Researcher: The target is an unannotated protein from an unclassified Rathayibacter, possibly just one domain: MGNVLGDLTLDLGWTPFLVESDVLSGWPELVGPDIAERTTAEGIADGTLTVLCESTAWATQLRMLGPEILTRLRAAFPEADITALKFRGPDQPSWKHGIRSVPGRGPRDTFG

The starting minibinder is: SLKEKRARLEALQEAFSILILLLLDLAAAGGSDSKEYKRYMKYLEEIVDEIAELEKEIEEEEEEEENQ

Co-folded model of the target and the binder:
């Protein structure tokens, strides 16, 4: 009798999109509305749920709690088969393209 | 000092971990409208803001030391 509804649904040929949609829309209920205002569940790829965070501080701290949050996600959405969490910060990543860039001149016109 | 800032950062990170798990448990129990949830969330936001400030200060001080 096991209550493994997720297995049955996946066996019926449903696309991962329907399961993904359930997770993305259920994220606010899982973490609560205030945390959901600072985070956005973006999508699931290869079993990894990506969550965009309002700030790098939020991303860093939530990442440290990844295992605990993942456990709750797997309990709430067993059919999604989530195996990992990825927390992203909100702004430009580590590419640094603007140190000597000047609007209007551009680094391409560097003749001293 | 840098040592004091790192110690406070670790304390704040521990407080964050405790509060976030409490908030997640309250949300799962349907208590997102409770006074406890809102109080813990207020503390969490203050902690996140202070963590961000401390991390920035620590990085700046470490970079200055490395450039010496």
């Amino acid at each position: 009798m096991g209550n493994v509804l997720g297995d049955l649904t996946l066996d019926l040929g449903w696309t991962p999109f329907l399961v993904e949609s359930d997770v993305l829309s259920g994220w606010p209920e899982l973490v609560g509305p205030d945390i959901a205002e600072r985070t956005t569940a973006e999508g699931i790829a290869d079993g990894t749920l990506t969550v965009l965070c309002e700030s790098t501080a939020w991303a860093t701290q939530l990442r440290m709690l990844g295992p605990e949050i993942l456990t709750r996600l797997r309990a709430a959405f067993p059919e999604a088969d989530i195996t990992a969490l990825k927390f992203r910060g909100p702004d430009q990543p580590s590419w640094k393209h603007g140190i000597r860039s000047v609007p209007g001149r551009g680094p391409r016109d560097t003749f001293g | 000092s840098l040592k004091e800032k790192r110690a406070r950062l670790e304390a704040l990170q521990e407080a964050f971990s405790i509060l976030i798990l409490l908030l997640l448990d309250l949300a799962a129990a349907g208590g997102s409208d409770s006074k406890e949830y809102k109080r813990y969330m207020k503390y969490l936001e203050e902690i996140v803001d202070e963590i961000a400030e401390l991390e920035k200060e620590i990085e700046e001080e470490e970079e200055e030391e490395e450039n010496q």

Modeller: All structures and effects on binding here are computed predictions, not measurements.

Researcher: In the binder's first helix, Ile20 touches target Ile35, Leu62 and Leu65, and Leu21 touches target Glu68. Would Ile20 to Ala with Leu21 to Lys mature affinity?

Modeller: No, predicted affinity stays flat, so the starting design remains the baseline. Ala20 only grazes target Leu65, while Lys21 meets Leu65 and Glu68, perhaps offsetting the lost packing.

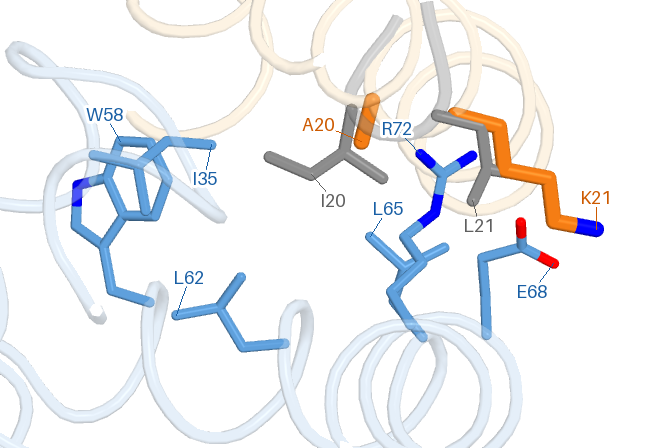
Ile20 to Ala and Leu21 to Lys near target Ile35, Leu62, Leu65 and Glu68, with old side chains gray, new ones orange and target residues blue. Only one of the repeated predictions is pictured each time, with dashes for its possible hydrogen bonds; the description keeps to bonds found in a majority of the models.

Researcher: In the binder's second helix, Val48 rests against target Ala57 and Trp58. Is Val48 to Ile likely to strengthen binding?

Modeller: Yes, the prediction improves, making this the baseline. Ile48 keeps both contacts and reaches target Gln61, so its extra carbon probably fills spare room.

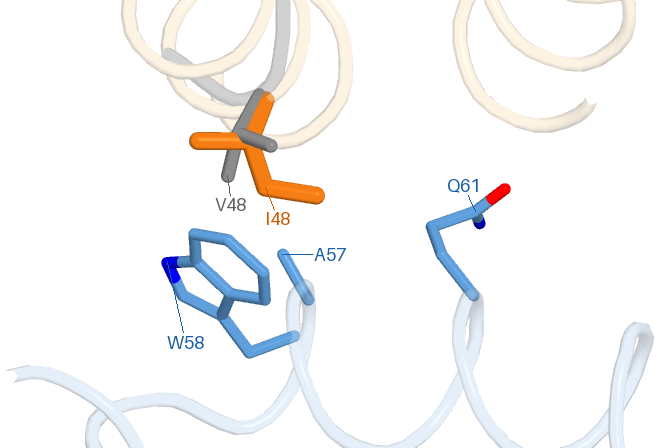
Val48 to Ile by target Ala57, Trp58 and Gln61, with the old binder overlaid on the new pose.

Researcher: Binder Lys38 and Glu45 form salt bridges with target Asp34 and Arg38, respectively. With Lys38 to Trp and Glu45 to Val, should we expect improvement?

Modeller: No, expect a steep decline. No reliable complex emerges, leaving the cause and each swap's share unclear.

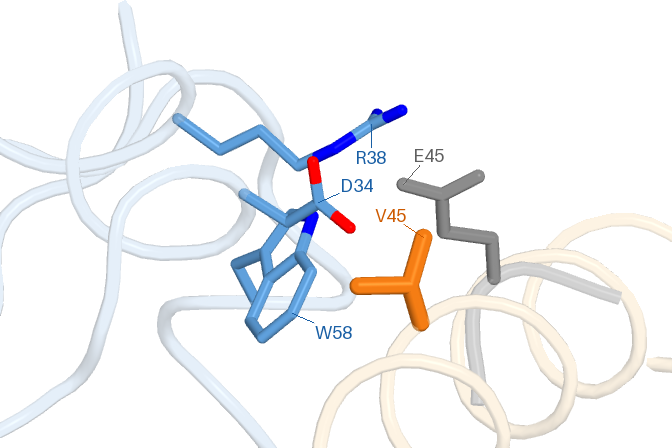
Glu45 to Val near target Asp34, Arg38 and Trp58.

Researcher: Binder Phe16 lies against target Trp58, Gln61, Leu62 and Leu65, and binder Met41 against target Asp34, Ile35, Arg38 and Trp58. Is Phe16 to Tyr with Met41 to Glu harmful or helpful?

Modeller: Very harmful in the prediction, with no trustworthy placement of the binder. Both swaps bring polar groups to largely oily surfaces, so either could be responsible.

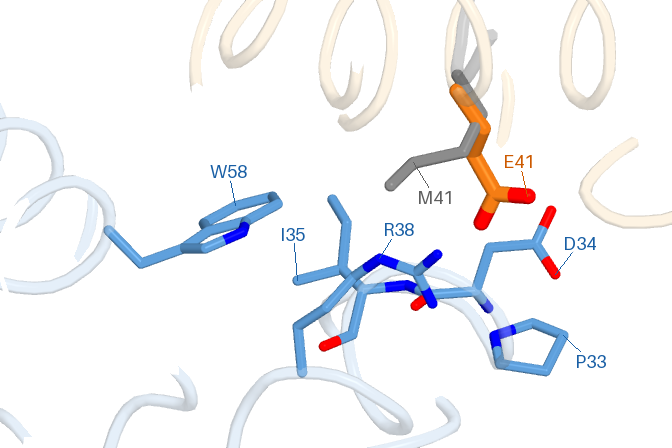
Met41 to Glu near target Asp34, Ile35, Arg38 and Trp58, overlaid on the earlier design's pose.

Researcher: Binder Tyr37 hydrogen-bonds to target Val31's backbone and touches Gly32 and Asp34. Is binding worse after Tyr37 to Trp?

Modeller: Yes, it is predicted to be worse. Trp37 touches target Val31, Gly32 and Pro33 and bonds to Asp34 instead. Binder Met41 loses target Arg38 and Trp58, suggesting the larger ring disturbs nearby packing.

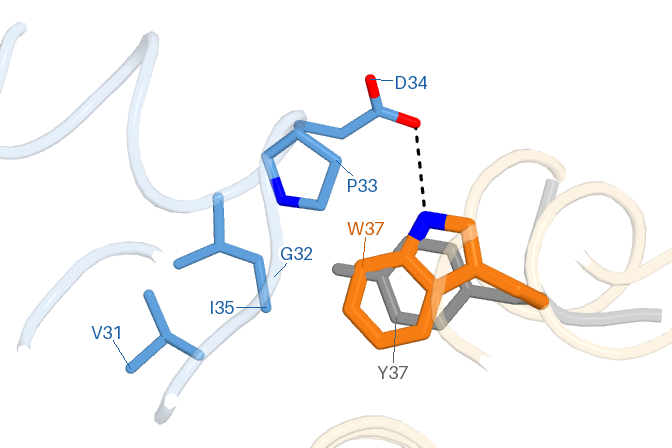
Tyr37 to Trp beside target Val31, Gly32, Pro33 and Asp34.

Researcher: Binder Ile20 meets target Ile35, Leu62 and Leu65, while binder Leu21 meets target Leu65 and Glu68. Would Ile20 to Tyr with Leu21 to Phe mature affinity?

Modeller: No, predicted affinity erodes sharply, and no convincing binding arrangement appears. Burying a hydroxyl among those hydrophobic residues may be costly, though this variant alone cannot show that.

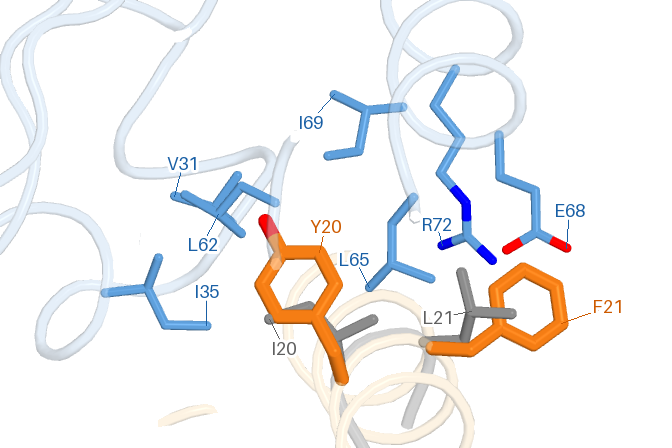
Ile20 to Tyr and Leu21 to Phe near target Ile35, Leu62, Leu65 and Glu68.

Researcher: Binder Lys38 pairs with target Asp34. Is Lys38 to Pro likely to strengthen binding?

Modeller: No, it is predicted to weaken it. Pro38 makes no lasting target contact, and binder Leu23 and Met41 each lose a partner. Proline probably distorts the second helix.

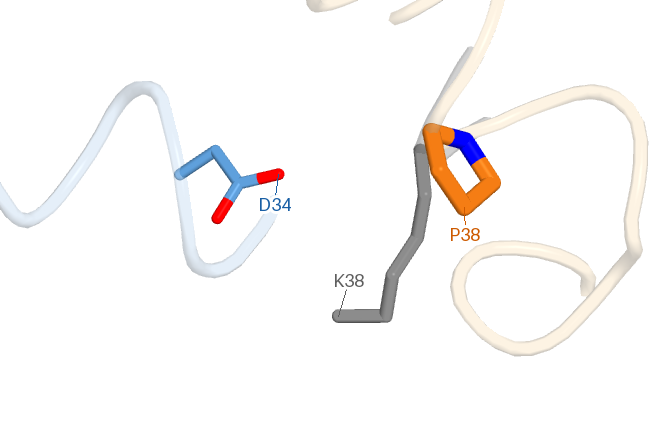
Lys38 to Pro near target Asp34.

Researcher: Binder Ile20 and Leu21 together cover target Ile35, Leu62, Leu65 and Glu68. Should we expect improvement from Ile20 to Phe with Leu21 to Phe?

Modeller: Yes, a large improvement is expected, and this becomes the baseline. Both rings keep the old contacts and reach target Ile69, with Phe21 also meeting Arg72. They probably fill this patch better. Only a hydroxyl separates this from the Tyr20 variant, implicating that group in its decline.

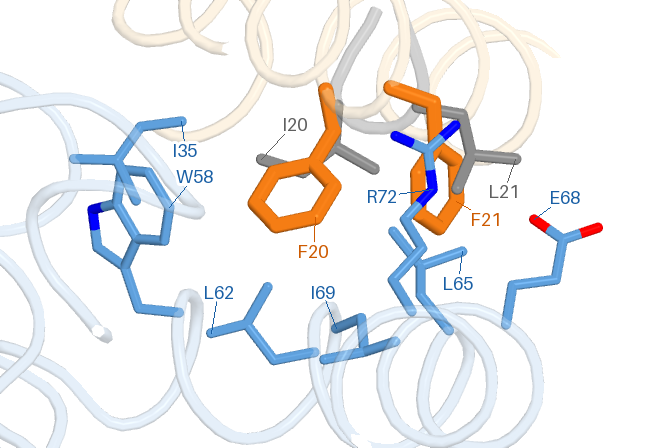
Ile20 to Phe and Leu21 to Phe against target Ile35, Leu62, Leu65, Glu68, Ile69 and Arg72.

Researcher: Gln13, in the binder's first helix, now touches target Met64. Is Gln13 to His harmful or helpful?

Modeller: Harmful, by prediction. His13 still touches target Met64, but binder Ser17 loses target Leu65. Perhaps the rigid ring fits less easily than flexible glutamine.

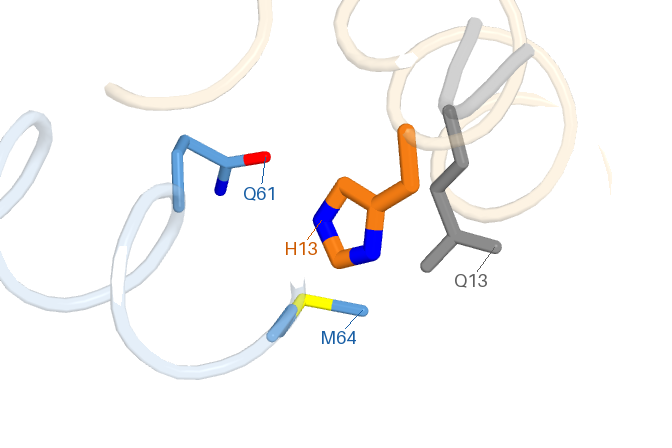
Gln13 to His beside target Gln61 and Met64.

Researcher: Binder Phe21 spans target Leu65, Glu68, Ile69 and Arg72. Is binding worse after Phe21 to Thr?

Modeller: Yes, modelled binding is worse. Thr21 only brushes target Glu68 and Arg72, apparently too short to replace the ring's hydrophobic packing.

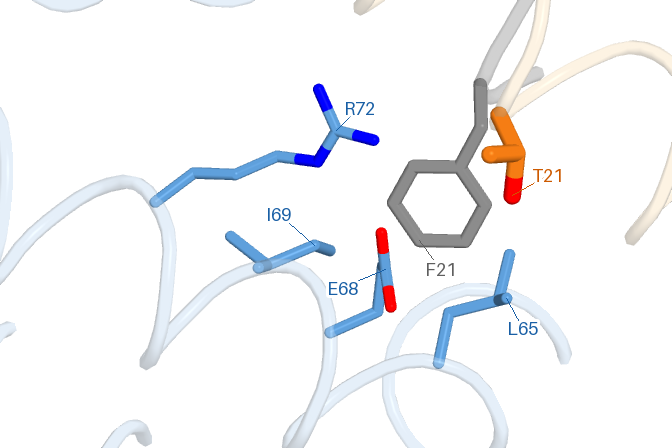
Phe21 to Thr near target Leu65, Glu68, Ile69 and Arg72.

Researcher: Binder Asp25 forms a salt bridge with target Arg72, and binder Tyr37 bonds to target Val31's backbone and touches Asp34. Would Asp25 to Glu with Tyr37 to Thr mature affinity?

Modeller: No, predicted affinity erodes. Glu25 keeps the bridge, Thr37 bonds to target Asp34 instead, and binder Ser32 loses target Pro33. Losing the ring may matter, but the swaps cannot be separated.

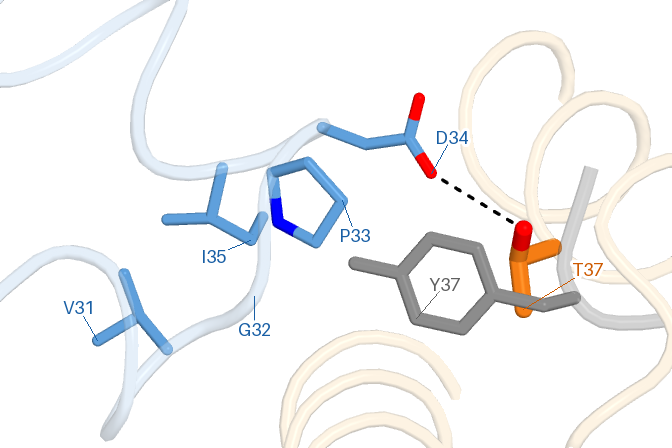
Tyr37 to Thr near target Val31, Pro33 and Asp34.

Researcher: Ala52, in the binder's second helix, just grazes target Ala57. Is Ala52 to Ile likely to strengthen binding?

Modeller: No, the prediction weakens. Ile52 makes fuller contact with target Ala57, so contacts don't explain the decline; space may be tight.

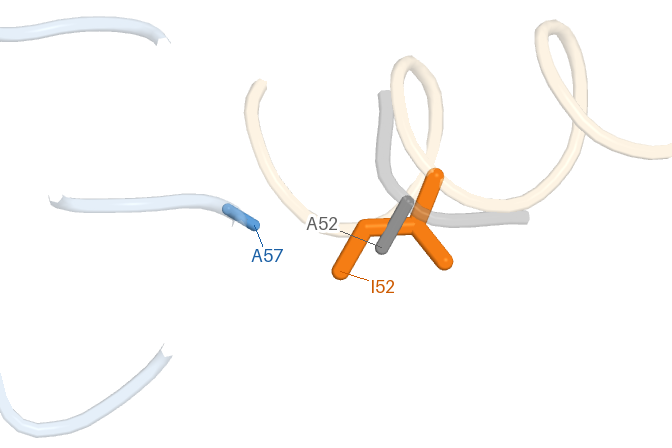
Ala52 to Ile beside target Ala57.

Researcher: Ser32, in the binder's loop, touches target Pro33, and Glu55, in its second helix, skims target Thr60 and Gln61. Should we expect improvement from Ser32 to Thr with Glu55 to Met?

Modeller: Yes, improvement is expected, giving a new baseline. Thr32 stays on target Pro33, while Met55 settles against target Ala57 and Thr60, plausibly extending the nonpolar interface. Either swap could contribute. Target Asp34 also trades its salt bridge with binder Lys38 for a hydrogen bond with binder Tyr37.

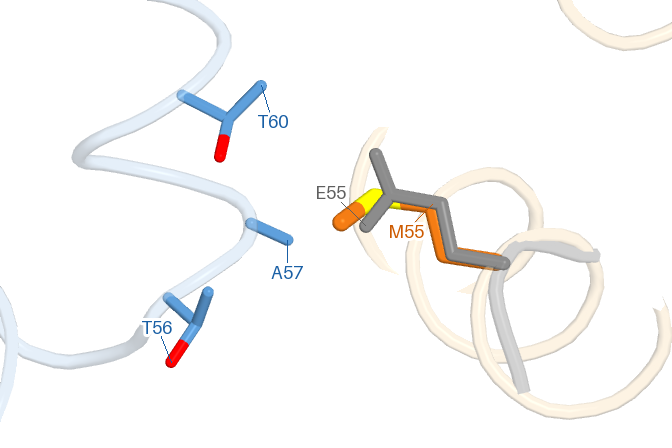
Glu55 to Met by target Thr56, Ala57 and Thr60, with the old binder overlaid on the new pose.

Researcher: Binder Leu22 has no persistent target contact, and binder Glu45 pairs with target Arg38. Is Leu22 to Ala with Glu45 to Leu harmful or helpful?

Modeller: Neither; it is predicted to be roughly neutral, so the baseline stands. Ala22 stays clear, and Leu45 leans on target Arg38, suggesting packing can replace that salt bridge.

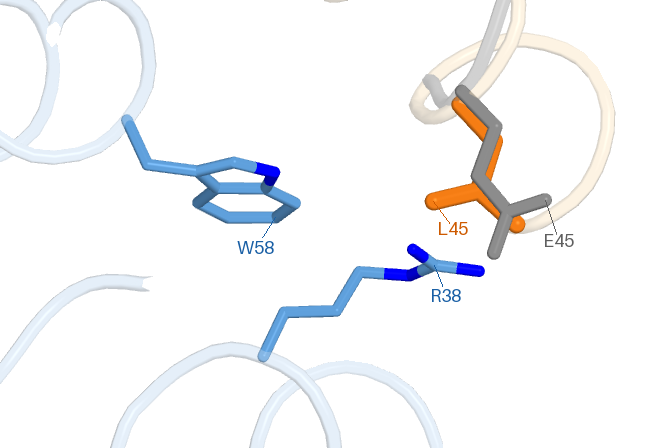
Glu45 to Leu near target Arg38 and Trp58.

Researcher: Binder Phe20 contacts target Ile35, Leu62, Leu65 and Ile69, and binder Ile48 contacts target Ala57, Trp58 and Gln61. Is binding worse after Phe20 to Ile with Ile48 to Val?

Modeller: Yes, it is predicted to be much worse. Ile20 keeps only target Ile35 and Leu62, and Val48 only Trp58. Shrinking both probably leaves the interface underfilled.

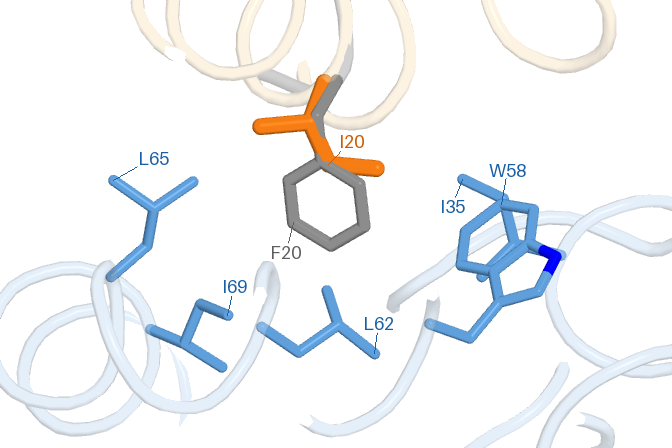
Phe20 to Ile near target Ile35, Leu62, Leu65 and Ile69.

Researcher: Binder Ala11 has no regular target partner, and binder Ala52 grazes target Ala57. Would Ala11 to Glu with Ala52 to Gly mature affinity?

Modeller: No, predicted affinity stays flat, and the baseline holds. Contacts are essentially unchanged, suggesting neither methyl group contributes much.

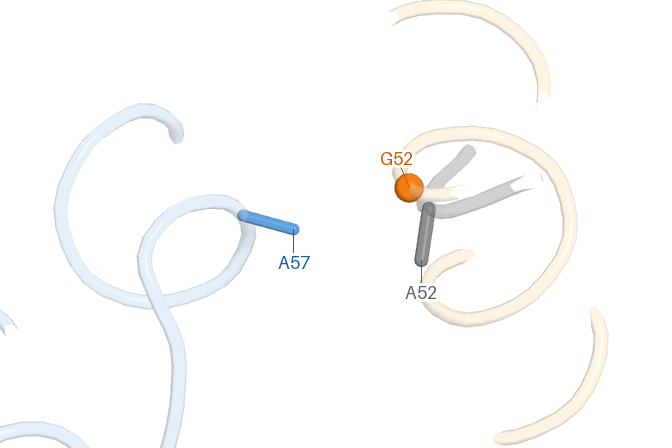
Ala52 to Gly beside target Ala57.

Researcher: Binder Leu24 touches target Val31, while binder Glu59 has no stable target contact. Is Leu24 to Ala with Glu59 to Asp likely to strengthen binding?

Modeller: No, it is expected to weaken it. Ala24 still touches target Val31 and Asp59 stays clear, but binder Ser17 and Leu23 lose target Leu65 and Ile35, respectively. Leucine's bulk may help seat the first helix, though neither swap is isolated.

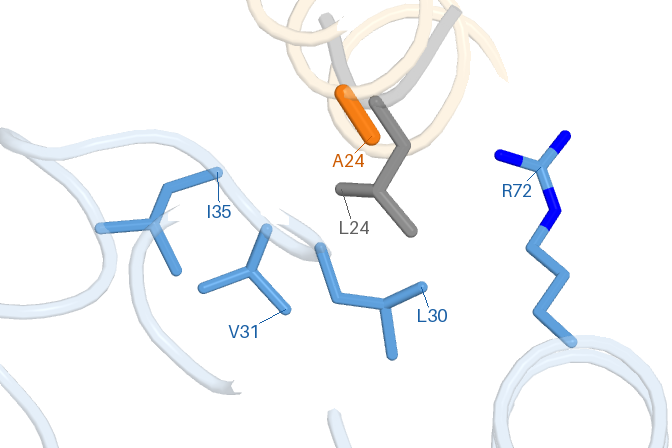
Leu24 to Ala near target Leu30, Val31 and Ile35.

Researcher: Binder Asp25 pairs with target Arg72, and binder Thr32 touches target Pro33. Should we expect improvement from Asp25 to Asn with Thr32 to Lys?

Modeller: No, expect a decline. Asn25 only hydrogen-bonds to target Arg72, Lys32 stays on Pro33, and binder Tyr37 loses its bond to target Asp34. The lost charge pairing is one possible cause.

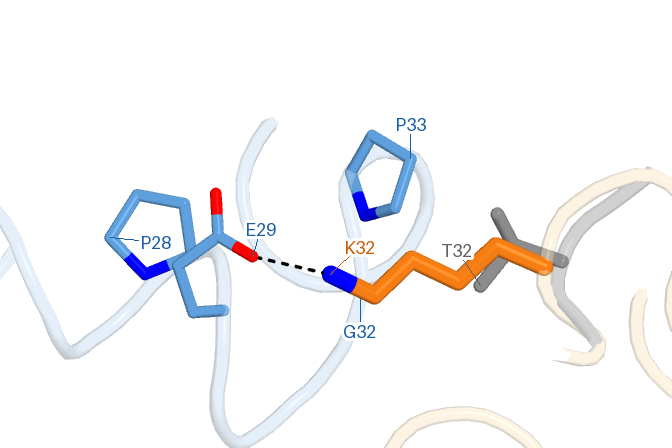
Thr32 to Lys near target Glu29, Gly32 and Pro33.

Researcher: Which design is best overall?

Modeller: The current baseline, predicted to bind far better than the start. It carries Ile20 to Phe, Leu21 to Phe, Ser32 to Thr, Val48 to Ile and Glu55 to Met: SLKEKRARLEALQEAFSILFFLLLDLAAAGGTDSKEYKRYMKYLEEIIDEIAELMKEIEEEEEEEENQ

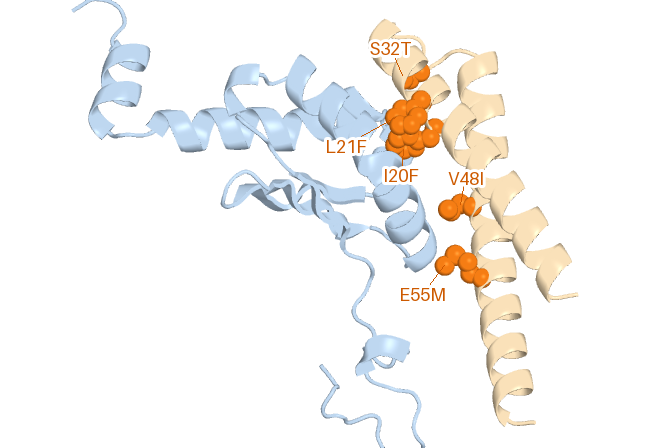
The final complex, with the target pale blue, the binder pale orange and changed side chains as orange spheres.

Researcher: What does this target want from a binder?

Modeller: The predictions favor phenylalanines at binder positions 20 and 21, covering target Ile35, Leu62, Leu65 and Ile69, and isoleucine at 48 against target Ala57, Trp58 and Gln61. Tyrosine suits binder position 37, glutamine suits 13, and 52 is best kept small.

Paired swaps give less certain support to hydrophobic binder residues Phe16, Leu24, Met41 and Met55, to Thr32 in the loop, and to an acid at 25 facing target Arg72. The salt bridges from binder positions 38 and 45 look dispensable. The predictions argue against a hydroxyl on the ring at 20, shrinking Phe21, or putting proline in the second helix.